# Recognizing a Strand-Borne Tryptophan: A Nanobody Case Study

The most distinctive feature of this site is a tryptophan on a β-strand, its broad aromatic ring within reach of a binder. Around it lie leucines and valines on neighboring strands, a small polar loop, and one strand arginine that carries a positive charge. The target is an oxidoreductase C-terminal domain-containing protein from Streptomyces, and the sequence shown may be only one domain of it. The binder is a nanobody, a single antibody domain that makes contact through three loops, CDR1 to CDR3. All structures here are computed models, and every verdict on binding rests on a calculated estimate of the interface, not on a measurement.

Target sequence: MPGNTLTLRGTSGGGDGWSVCRLRGDRLTAVLAVDRPRDLAQARRLITAATPVDPGRIADPDAPLKTAARAAVGEAVGAV

Starting nanobody: QVQLQESGGGSVQAGGSLRLSCVASGSTSNIFPIDWYRQAPGKQRELVAGIANSVTTYYGDFVKGRFTISRDNAKNTVYLQMDSLKPEDTAVYYCAALKRITPTTLREYWGHGTQVTVSS

Predicted structure:
């Protein structure tokens, strides 16, 4: 399987809840969220749209998950 | 490094009850949640319930108060009490543990599953 990563957002004892994001490459494929309804809603949208994400941004629990989305950029077609 | 063994599955009539057990062994330090998932044929695996920090519990939306997760730390065992069972609950039930390996990275461990069958 291409690189699967489980990333924890938040702390297991923190008052802000926590979430676990499954990434495959630069795509979010699954989420488990406890007391983090915004993480749940935003992750579902990213998963459904297959939006490319910055994996490093996923691990920042203080940033909304949607900010991990990379801008949609047309693939450069080789000028050859 | 972590072994999980489910038990307690079986066949029951609609409206009945079952209690599933998940026993964890091996290198069980730094396990932060232990969860139950289920998977029916042709469907995606879905969260049923989980317990973190021995006191924090959470449930999938379909549970609607019918299931209760609990933990016996002395036995390294997590229980799923399933009441008011419906035919839609028919699935293989899996225990999963997430072990923290860095501040932001987890490793998952899965049991082999136990079959639950609910007849009309």

Residues are numbered sequentially along each chain, not by an antibody scheme. The tryptophan is the target's Trp18. In the starting model, the binder's Phe32 and Pro33 (CDR1) and Tyr58 (CDR2) lay against it. Asn53 (CDR2) reached the target's Ser12 in the polar loop. In CDR3, Thr104 and Leu106 paired backbone to backbone with the target's Leu8 and Leu6, Leu98 touched Val20, and Glu108 formed a salt bridge with Arg22.

## 1. Ala52Asp + Arg107Asp

Ala52, in CDR2, made only slight contact with the target's Trp18. Arg107, in CDR3, grazed the target's Leu6. The variant replaced both with aspartate.

It came out ahead of the starting design in the prediction, and both mutations were carried forward. Asp52 now lay against Trp18 and formed a hydrogen bond with it, while Asp107 still only grazed Leu6. The likely reason is that a short, polar side chain gave Trp18 a hydrogen-bonding partner that alanine could not, though the pair was never separated.

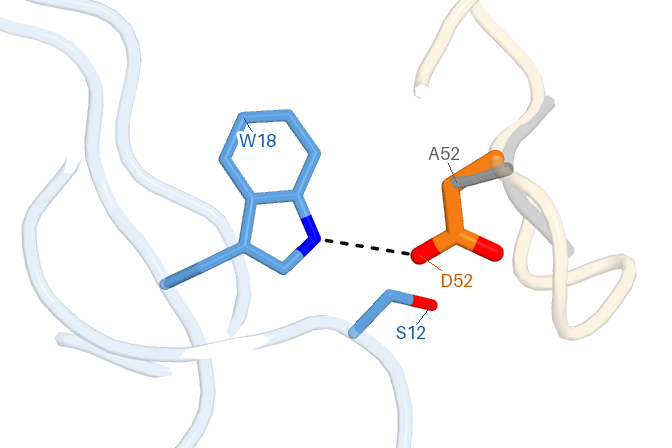
Close-up of Ala52Asp, with the old side chain in gray, the new one in orange, and the target's Ser12 and Trp18 in blue. Each close-up shows one of several predicted models, with close polar atoms joined by dashes; the text goes by what most predictions agree on, which may be fewer bonds.

## 2. Phe32Asp + Ser54Arg

Phe32 of CDR1 touched three target residues: Leu8, Ser12 and Trp18. Ser54 of CDR2 lay at the edge of the polar loop, lightly touching Ser12 and Gly13. Here the aromatic ring gave way to an acid, and the small serine to a long, positively charged arginine.

In the prediction, this variant fell far behind the working design, which stayed as it was. Asp32 kept only Ser12, now with a hydrogen bond. Arg54 lay against Gly13, and its side chain hydrogen-bonded to the backbone of Gly14. These polar gains probably could not repay the loss of the aromatic contact with Leu8 and Trp18.

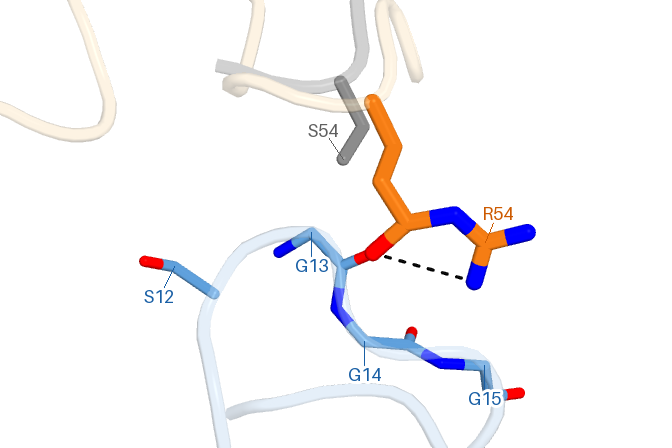
Close-up of Ser54Arg, with the target's Ser12, Gly13, Gly14 and Gly15.

## 3. Tyr58Leu + Thr105Val

Tyr58, in CDR2, rested on the target's Trp18, Leu32 and Val34. Thr105, in CDR3, made marginal contact with Leu6. Both replacements were purely hydrophobic.

The working design was kept, because the variant came out far behind it in the prediction. The model gave no trustworthy placement, so any new contacts cannot be read. Leucine is greasy but has neither the aromatic ring nor the hydroxyl of tyrosine, which may explain part of the loss. Thr105Val cannot be ruled out as a contributor.

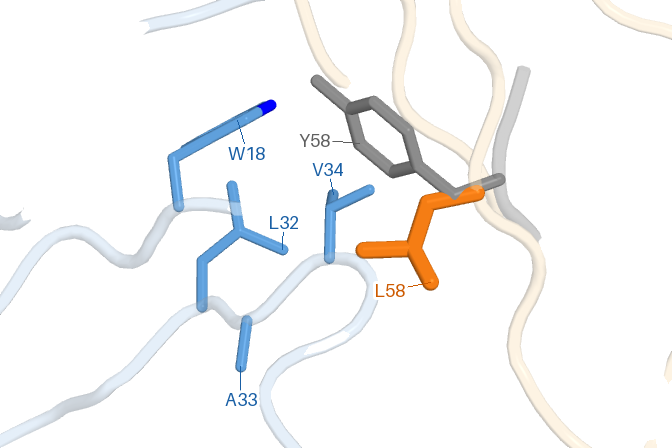
Close-up of Tyr58Leu, with the target's Trp18, Leu32, Ala33 and Val34.

## 4. Pro33Trp + Thr104Pro

Pro33 of CDR1 sat against the target's Trp18. Thr104 of CDR3 paired with Leu8 through a backbone hydrogen bond and also touched Ala59. The variant put a large aromatic at the first position and a proline at the second.

Far behind in the prediction, it left the working design unchanged. The complex could not be modelled with confidence. One plausible cause is Thr104Pro, since proline has less capacity for backbone hydrogen bonding and could weaken the pairing with Leu8. The share due to Pro33Trp is unknown.

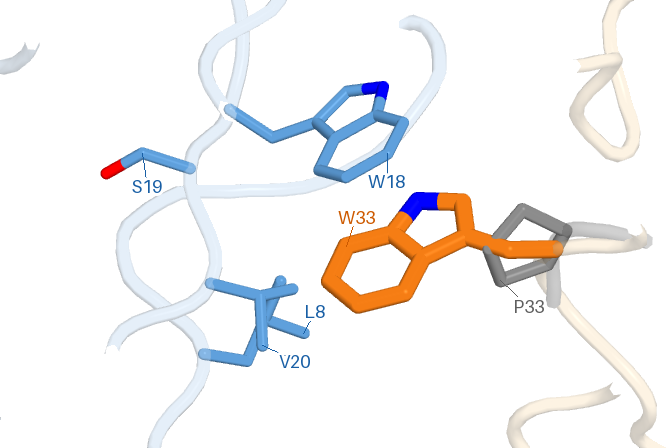
Close-up of Pro33Trp laid onto the earlier design's pose, with the target's Leu8, Trp18, Ser19 and Val20.

## 5. Thr28Ile + Asn53Asp

Thr28, in CDR1, had no lasting contact with the target. Asn53, in CDR2, had only a light touch on the target's Ser12 in the working design. The mutations made the first residue more hydrophobic and gave the second a negative charge.

The prediction put this variant ahead, and both changes joined the working design. Asp53 formed a hydrogen bond with Ser12, and its unmutated neighbor Ser54 settled against the same residue. Ile28 still touched nothing. The new hydrogen bond is the likelier source of the gain, although the two mutations were tested together.

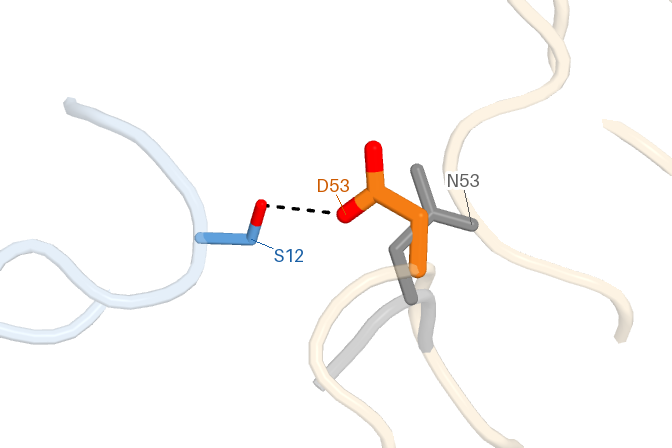
Close-up of Asn53Asp, with the target's Ser12.

## 6. Pro33Ser + Ile101Val

Pro33 still leaned on the target's Trp18. Ile101, in CDR3, had no steady contact with the target. Serine is small and polar, while valine is a slightly shorter relative of isoleucine.

This variant came out ahead in the prediction, and the working design took on both mutations. Yet Ser33 no longer held a steady contact with Trp18, and Val101 gained none. The contacts therefore do not explain the improvement. They suggest only that the proline's touch on Trp18 was dispensable.

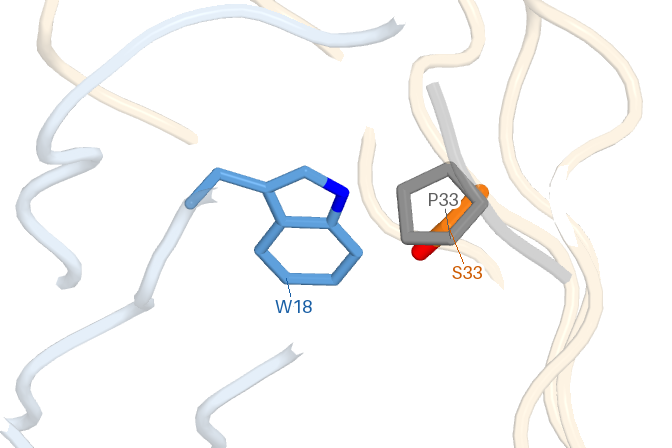
Close-up of Pro33Ser, with the target's Trp18.

## 7. Phe32Tyr + Tyr58Trp

Phe32 covered the target's Leu8, Ser12 and Trp18, and Tyr58 covered Trp18 and Val34. Both mutations kept an aromatic ring: one added a hydroxyl, the other enlarged the ring system.

The variant came out behind the working design in the prediction and was not adopted. Tyr32 kept all the contacts of Phe32 and added a side-chain hydrogen bond to the backbone of Ser12. Trp58 held Trp18 and Val34, and the binder's Arg100 gained a hydrogen bond to the target's Thr11. Elsewhere, Ser54 lost its hydrogen bond to Ser12, and Leu98 lost its contact with Val20. The larger tryptophan may have shifted the fit slightly, but either mutation could be responsible.

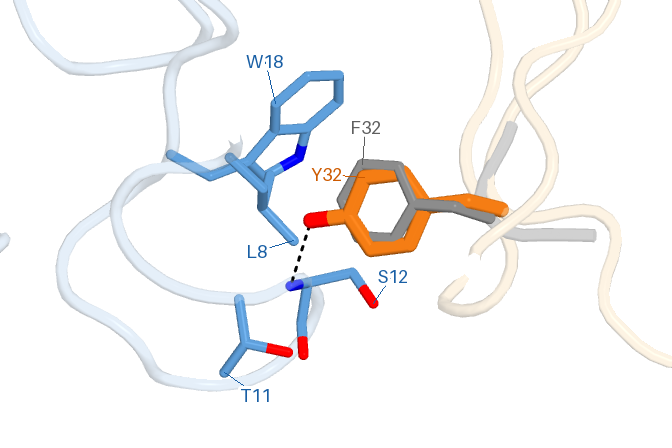
Close-up of Phe32Tyr, with the target's Leu8, Thr11, Ser12 and Trp18.

## 8. Tyr58Phe + Leu106Lys

Tyr58 lay on the target's Trp18 and Val34. Leu106, in CDR3, paired with Leu6 through its backbone while its side chain covered Leu8 and Val20. The variant removed only a hydroxyl at 58, but placed a positive charge at 106.

It came out far behind in the prediction, so the working design stood. No reliable arrangement of the two chains emerged. A charged lysine is poorly suited to a spot between leucine and valine, which makes Leu106Lys a reasonable suspect, but the effect of losing the tyrosine hydroxyl was not isolated.

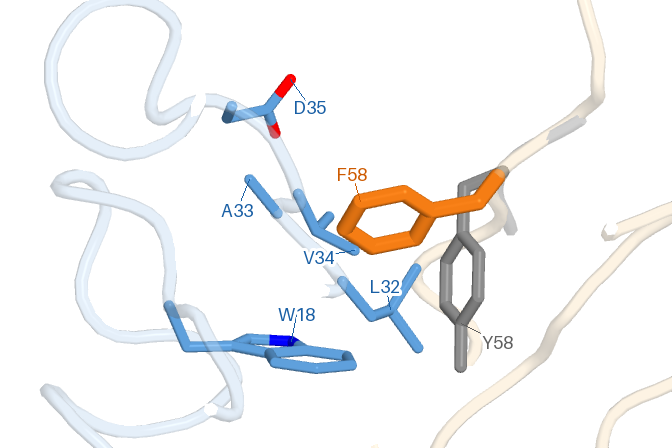
Close-up of Tyr58Phe laid onto the earlier design's pose, with the target's Trp18, Leu32, Ala33, Val34 and Asp35.

## 9. Asp52Tyr + Thr104Tyr

Asp52 touched the target's Ser12 and Trp18 and hydrogen-bonded to Trp18. Thr104 paired with Leu8 through its backbone and touched Ala59. Two tyrosines took their places.

The working design was retained, with this variant far behind it in the prediction. Tyr104 kept both the backbone pairing and Ala59. Tyr52 kept its contacts with Ser12 and Trp18 but lost the hydrogen bond. Nearby, Asp53 and Ser54 also lost their hydrogen bonds to Ser12. The added bulk may have pushed CDR2 away from the polar loop.

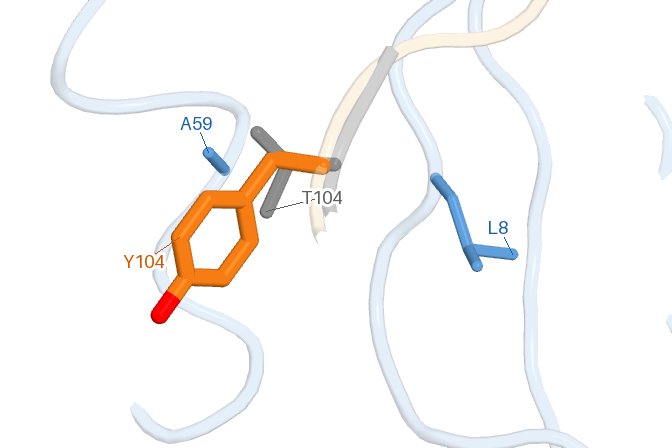
Close-up of Thr104Tyr, with the target's Leu8 and Ala59.

## 10. Asp52His + Glu108Arg

Asp52 held its hydrogen bond to the target's Trp18. Glu108, in CDR3, touched Leu6 and formed a salt bridge with Arg22. The variant replaced the first acid with histidine and reversed the charge of the second.

In the prediction it trailed the working design by a wide margin, and neither mutation was kept. The modelled pose was too uncertain to interpret. Arginine at 108 would face the target's Arg22 with a like charge, so repulsion in place of a salt bridge is a likely cause. Asp52His may have added to the loss.

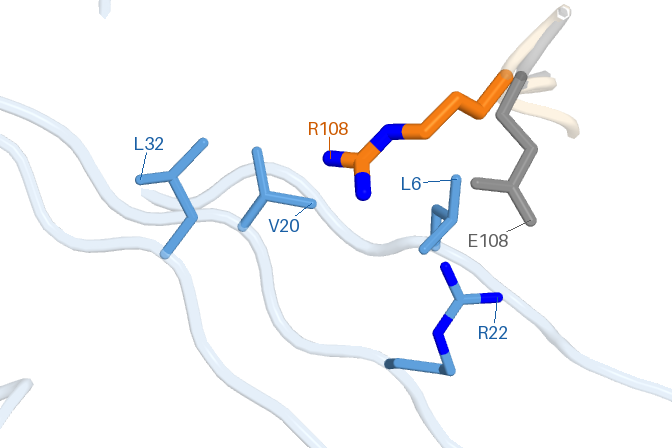
Close-up of Glu108Arg laid onto the earlier design's pose, with the target's Leu6, Val20, Arg22 and Leu32.

## 11. Asp53His + Ser54Asp

Asp53 and Ser54 each hydrogen-bonded to the target's Ser12, and Ser54 also rested against it. The mutations moved the acid, in effect, one position along CDR2 and put a histidine where it had been.

The variant came out behind in the prediction, and the working design did not change. His53 preserved the hydrogen bond to Ser12. Asp54 did too, and added contact with Gly13, including a side-chain hydrogen bond to its backbone. On contacts alone this looks like an equal or richer interface, so they do not account for the result.

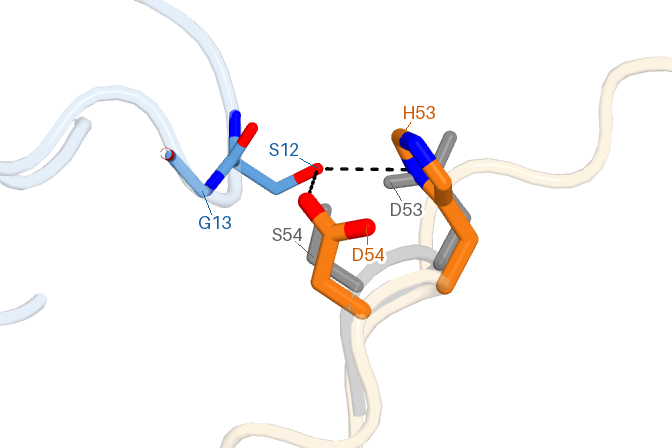
Close-up of Asp53His and Ser54Asp, with the target's Ser12 and Gly13.

## 12. Leu106Tyr + Asp107Glu

Leu106 combined backbone pairing to the target's Leu6 with side-chain contact on Leu8 and Val20. Asp107 merely brushed Leu6. The variant introduced a larger aromatic at 106 and lengthened the acid at 107.

Its predicted standing was far behind the working design, which remained in place. Tyr106 kept the backbone bond and touched Leu6 and Leu8, but no longer Val20. Glu107 was as peripheral as the aspartate. Thr104 lost both its pairing with Leu8 and its contact with Ala59, while the binder's Leu47 and Leu98 picked up Leu32 and Leu6. Tyrosine was probably too large for the space leucine had filled.

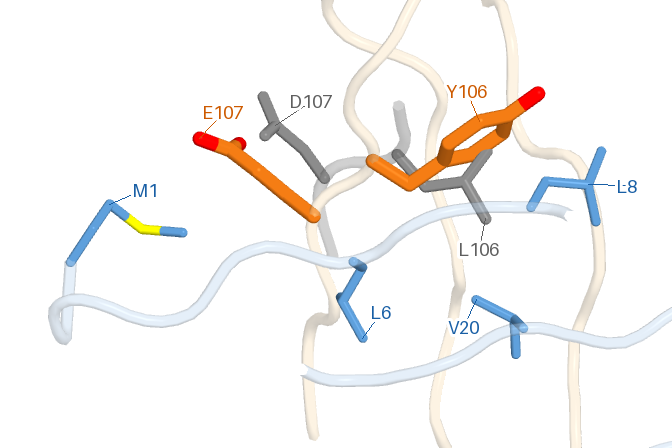
Close-up of Leu106Tyr and Asp107Glu, with the target's Met1, Leu6, Leu8 and Val20.

## 13. Ile28Thr + Thr102Gly

Neither Ile28 of CDR1 nor Thr102 of CDR3 had a steady contact with the target. The first mutation restored the starting residue, and the second removed a side chain.

The prediction placed this variant level with the working design, which was kept. Thr28 and Gly102 made no steady contacts either, in keeping with positions away from the interface. The result also fits the view that Asn53Asp, not Thr28Ile, mattered in variant 5, though Thr102Gly clouds that comparison.

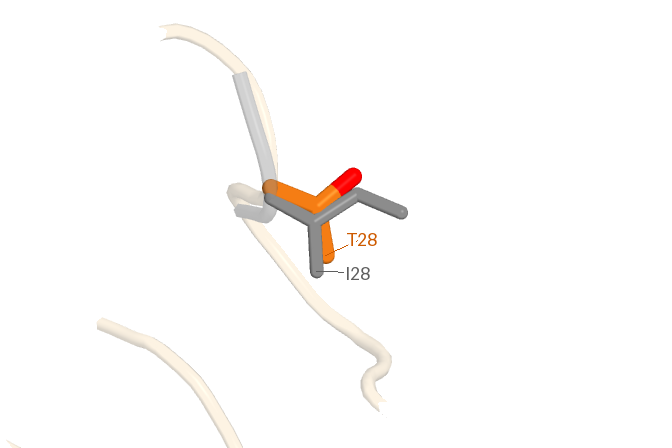
Close-up of Ile28Thr, where no target residue is close enough to be drawn.

## 14. Asp52Glu + Leu106Gly

Asp52 contributed its contacts with the target's Ser12 and Trp18. Leu106 supplied backbone pairing and hydrophobic cover over Leu8 and Val20. Glutamate kept the charge on a longer side chain, while glycine left position 106 with no side chain beyond hydrogen.

The variant came out far behind in the prediction, and the working design carried on. The interface could not be placed dependably. Losing the leucine side chain would uncover Leu8 and Val20, a probable source of the damage, but the effect of the longer acid is unresolved.

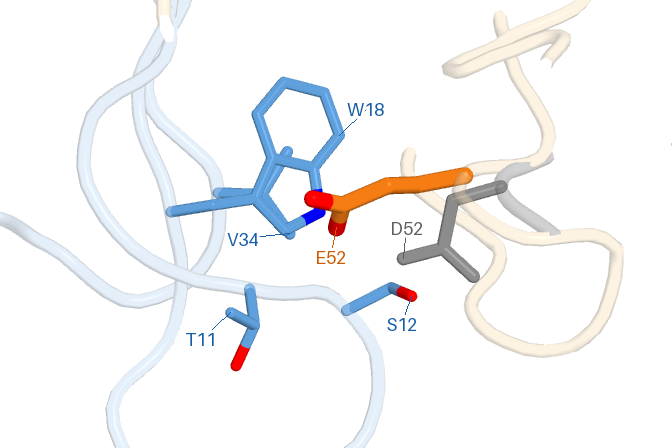
Close-up of Asp52Glu laid onto the earlier design's pose, with the target's Thr11, Ser12, Trp18 and Val34.

## 15. Ser54Gly + Arg100Tyr

Ser54 hydrogen-bonded to the target's Ser12 and rested on it. Arg100, in CDR3, came only marginally close to the same serine. The variant stripped the side chain from 54 and exchanged a charged residue for an aromatic one at 100.

Neither mutation was adopted, as the variant was far behind in the prediction. The model settled on no dependable pose. Glycine cannot supply the side-chain hydrogen bond that serine made, which may have contributed, but so large a drop is not explained by that alone.

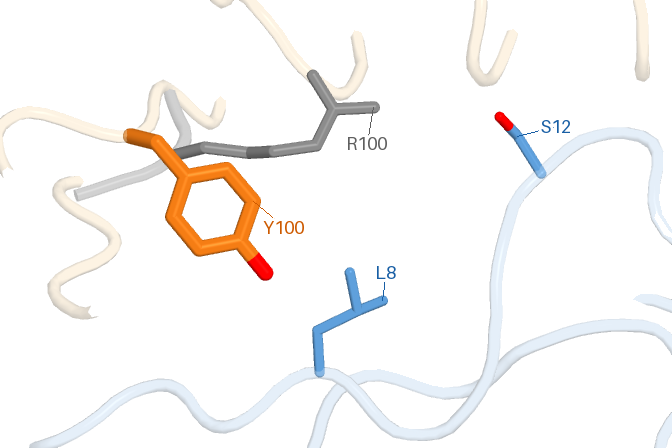
Close-up of Arg100Tyr laid onto the earlier design's pose, with the target's Leu8 and Ser12.

## 16. Asp53Tyr + Arg100Leu

Asp53 held its hydrogen bond to the target's Ser12, with Arg100 at the margin of the same residue. Both charged side chains were replaced, one by a bulky aromatic and the other by a hydrophobic leucine.

The working design stayed far ahead of this variant in the prediction. Once more, the chains could not be positioned with confidence. Tyrosine is much larger than aspartate and may not have fitted beside the small polar loop, but the role of Arg100Leu remains open.

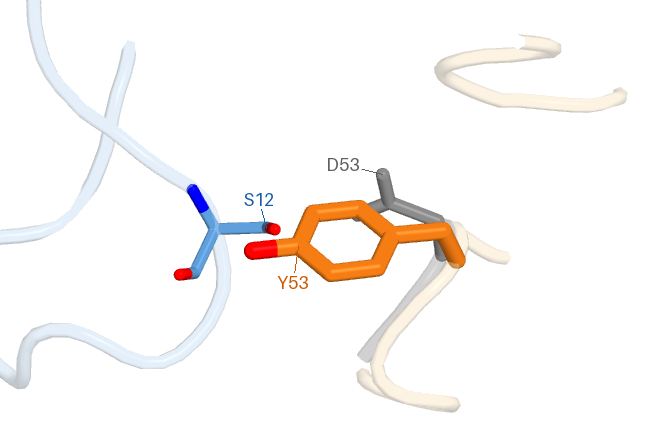
Close-up of Asp53Tyr laid onto the earlier design's pose, with the target's Ser12.

## The final design

The best design overall was the one reached with variant 6. It carries Thr28Ile, Pro33Ser, Ala52Asp, Asn53Asp, Ile101Val and Arg107Asp, and it came out far ahead of the starting design in the prediction, with a confidently modelled interface.

Final nanobody: QVQLQESGGGSVQAGGSLRLSCVASGSISNIFSIDWYRQAPGKQRELVAGIDDSVTTYYGDFVKGRFTISRDNAKNTVYLQMDSLKPEDTAVYYCAALKRVTPTTLDEYWGHGTQVTVSS

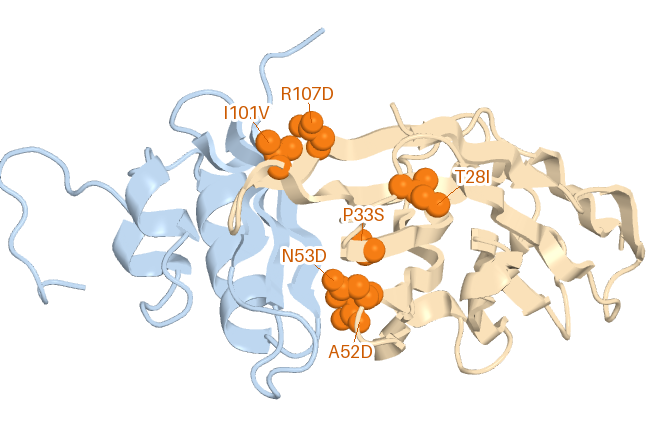
The whole final complex, with the target in pale blue, the binder in pale orange, and the side chains that differ from the start as orange spheres.

## What this target wants from a binder

The predictions favor an aromatic clasp on the target's Trp18, made by the binder's Phe32 and Tyr58. Aspartate at 32 and leucine at 58 each belonged to variants that fell far behind, and even aromatic swaps brought no gain. Beside the clasp, they favor a short acid at 52, bonded to Trp18; tyrosine, histidine and glutamate there all appeared in losing pairs.

For the polar loop around Ser12, they favor aspartate at 53 and small, polar serine at 54. Contacts alone do not settle why, since variant 11 kept them and still came out behind.

In CDR3, the favored pattern is threonine at 104 and leucine at 106, joining backbone pairing to a modest side chain, with Leu98, never varied, against Val20. Glutamate at 108 suits the target's Arg22, and a positive charge there is best avoided. Arg100 is worth keeping, though its role is unclear.

Positions 28, 101 and 102 lie off the interface and appear tolerant, and 33 accepted a small serine. Most mutations were tested in pairs, so these preferences are leads for single-mutation tests, and whether any of these designs truly binds is unknown.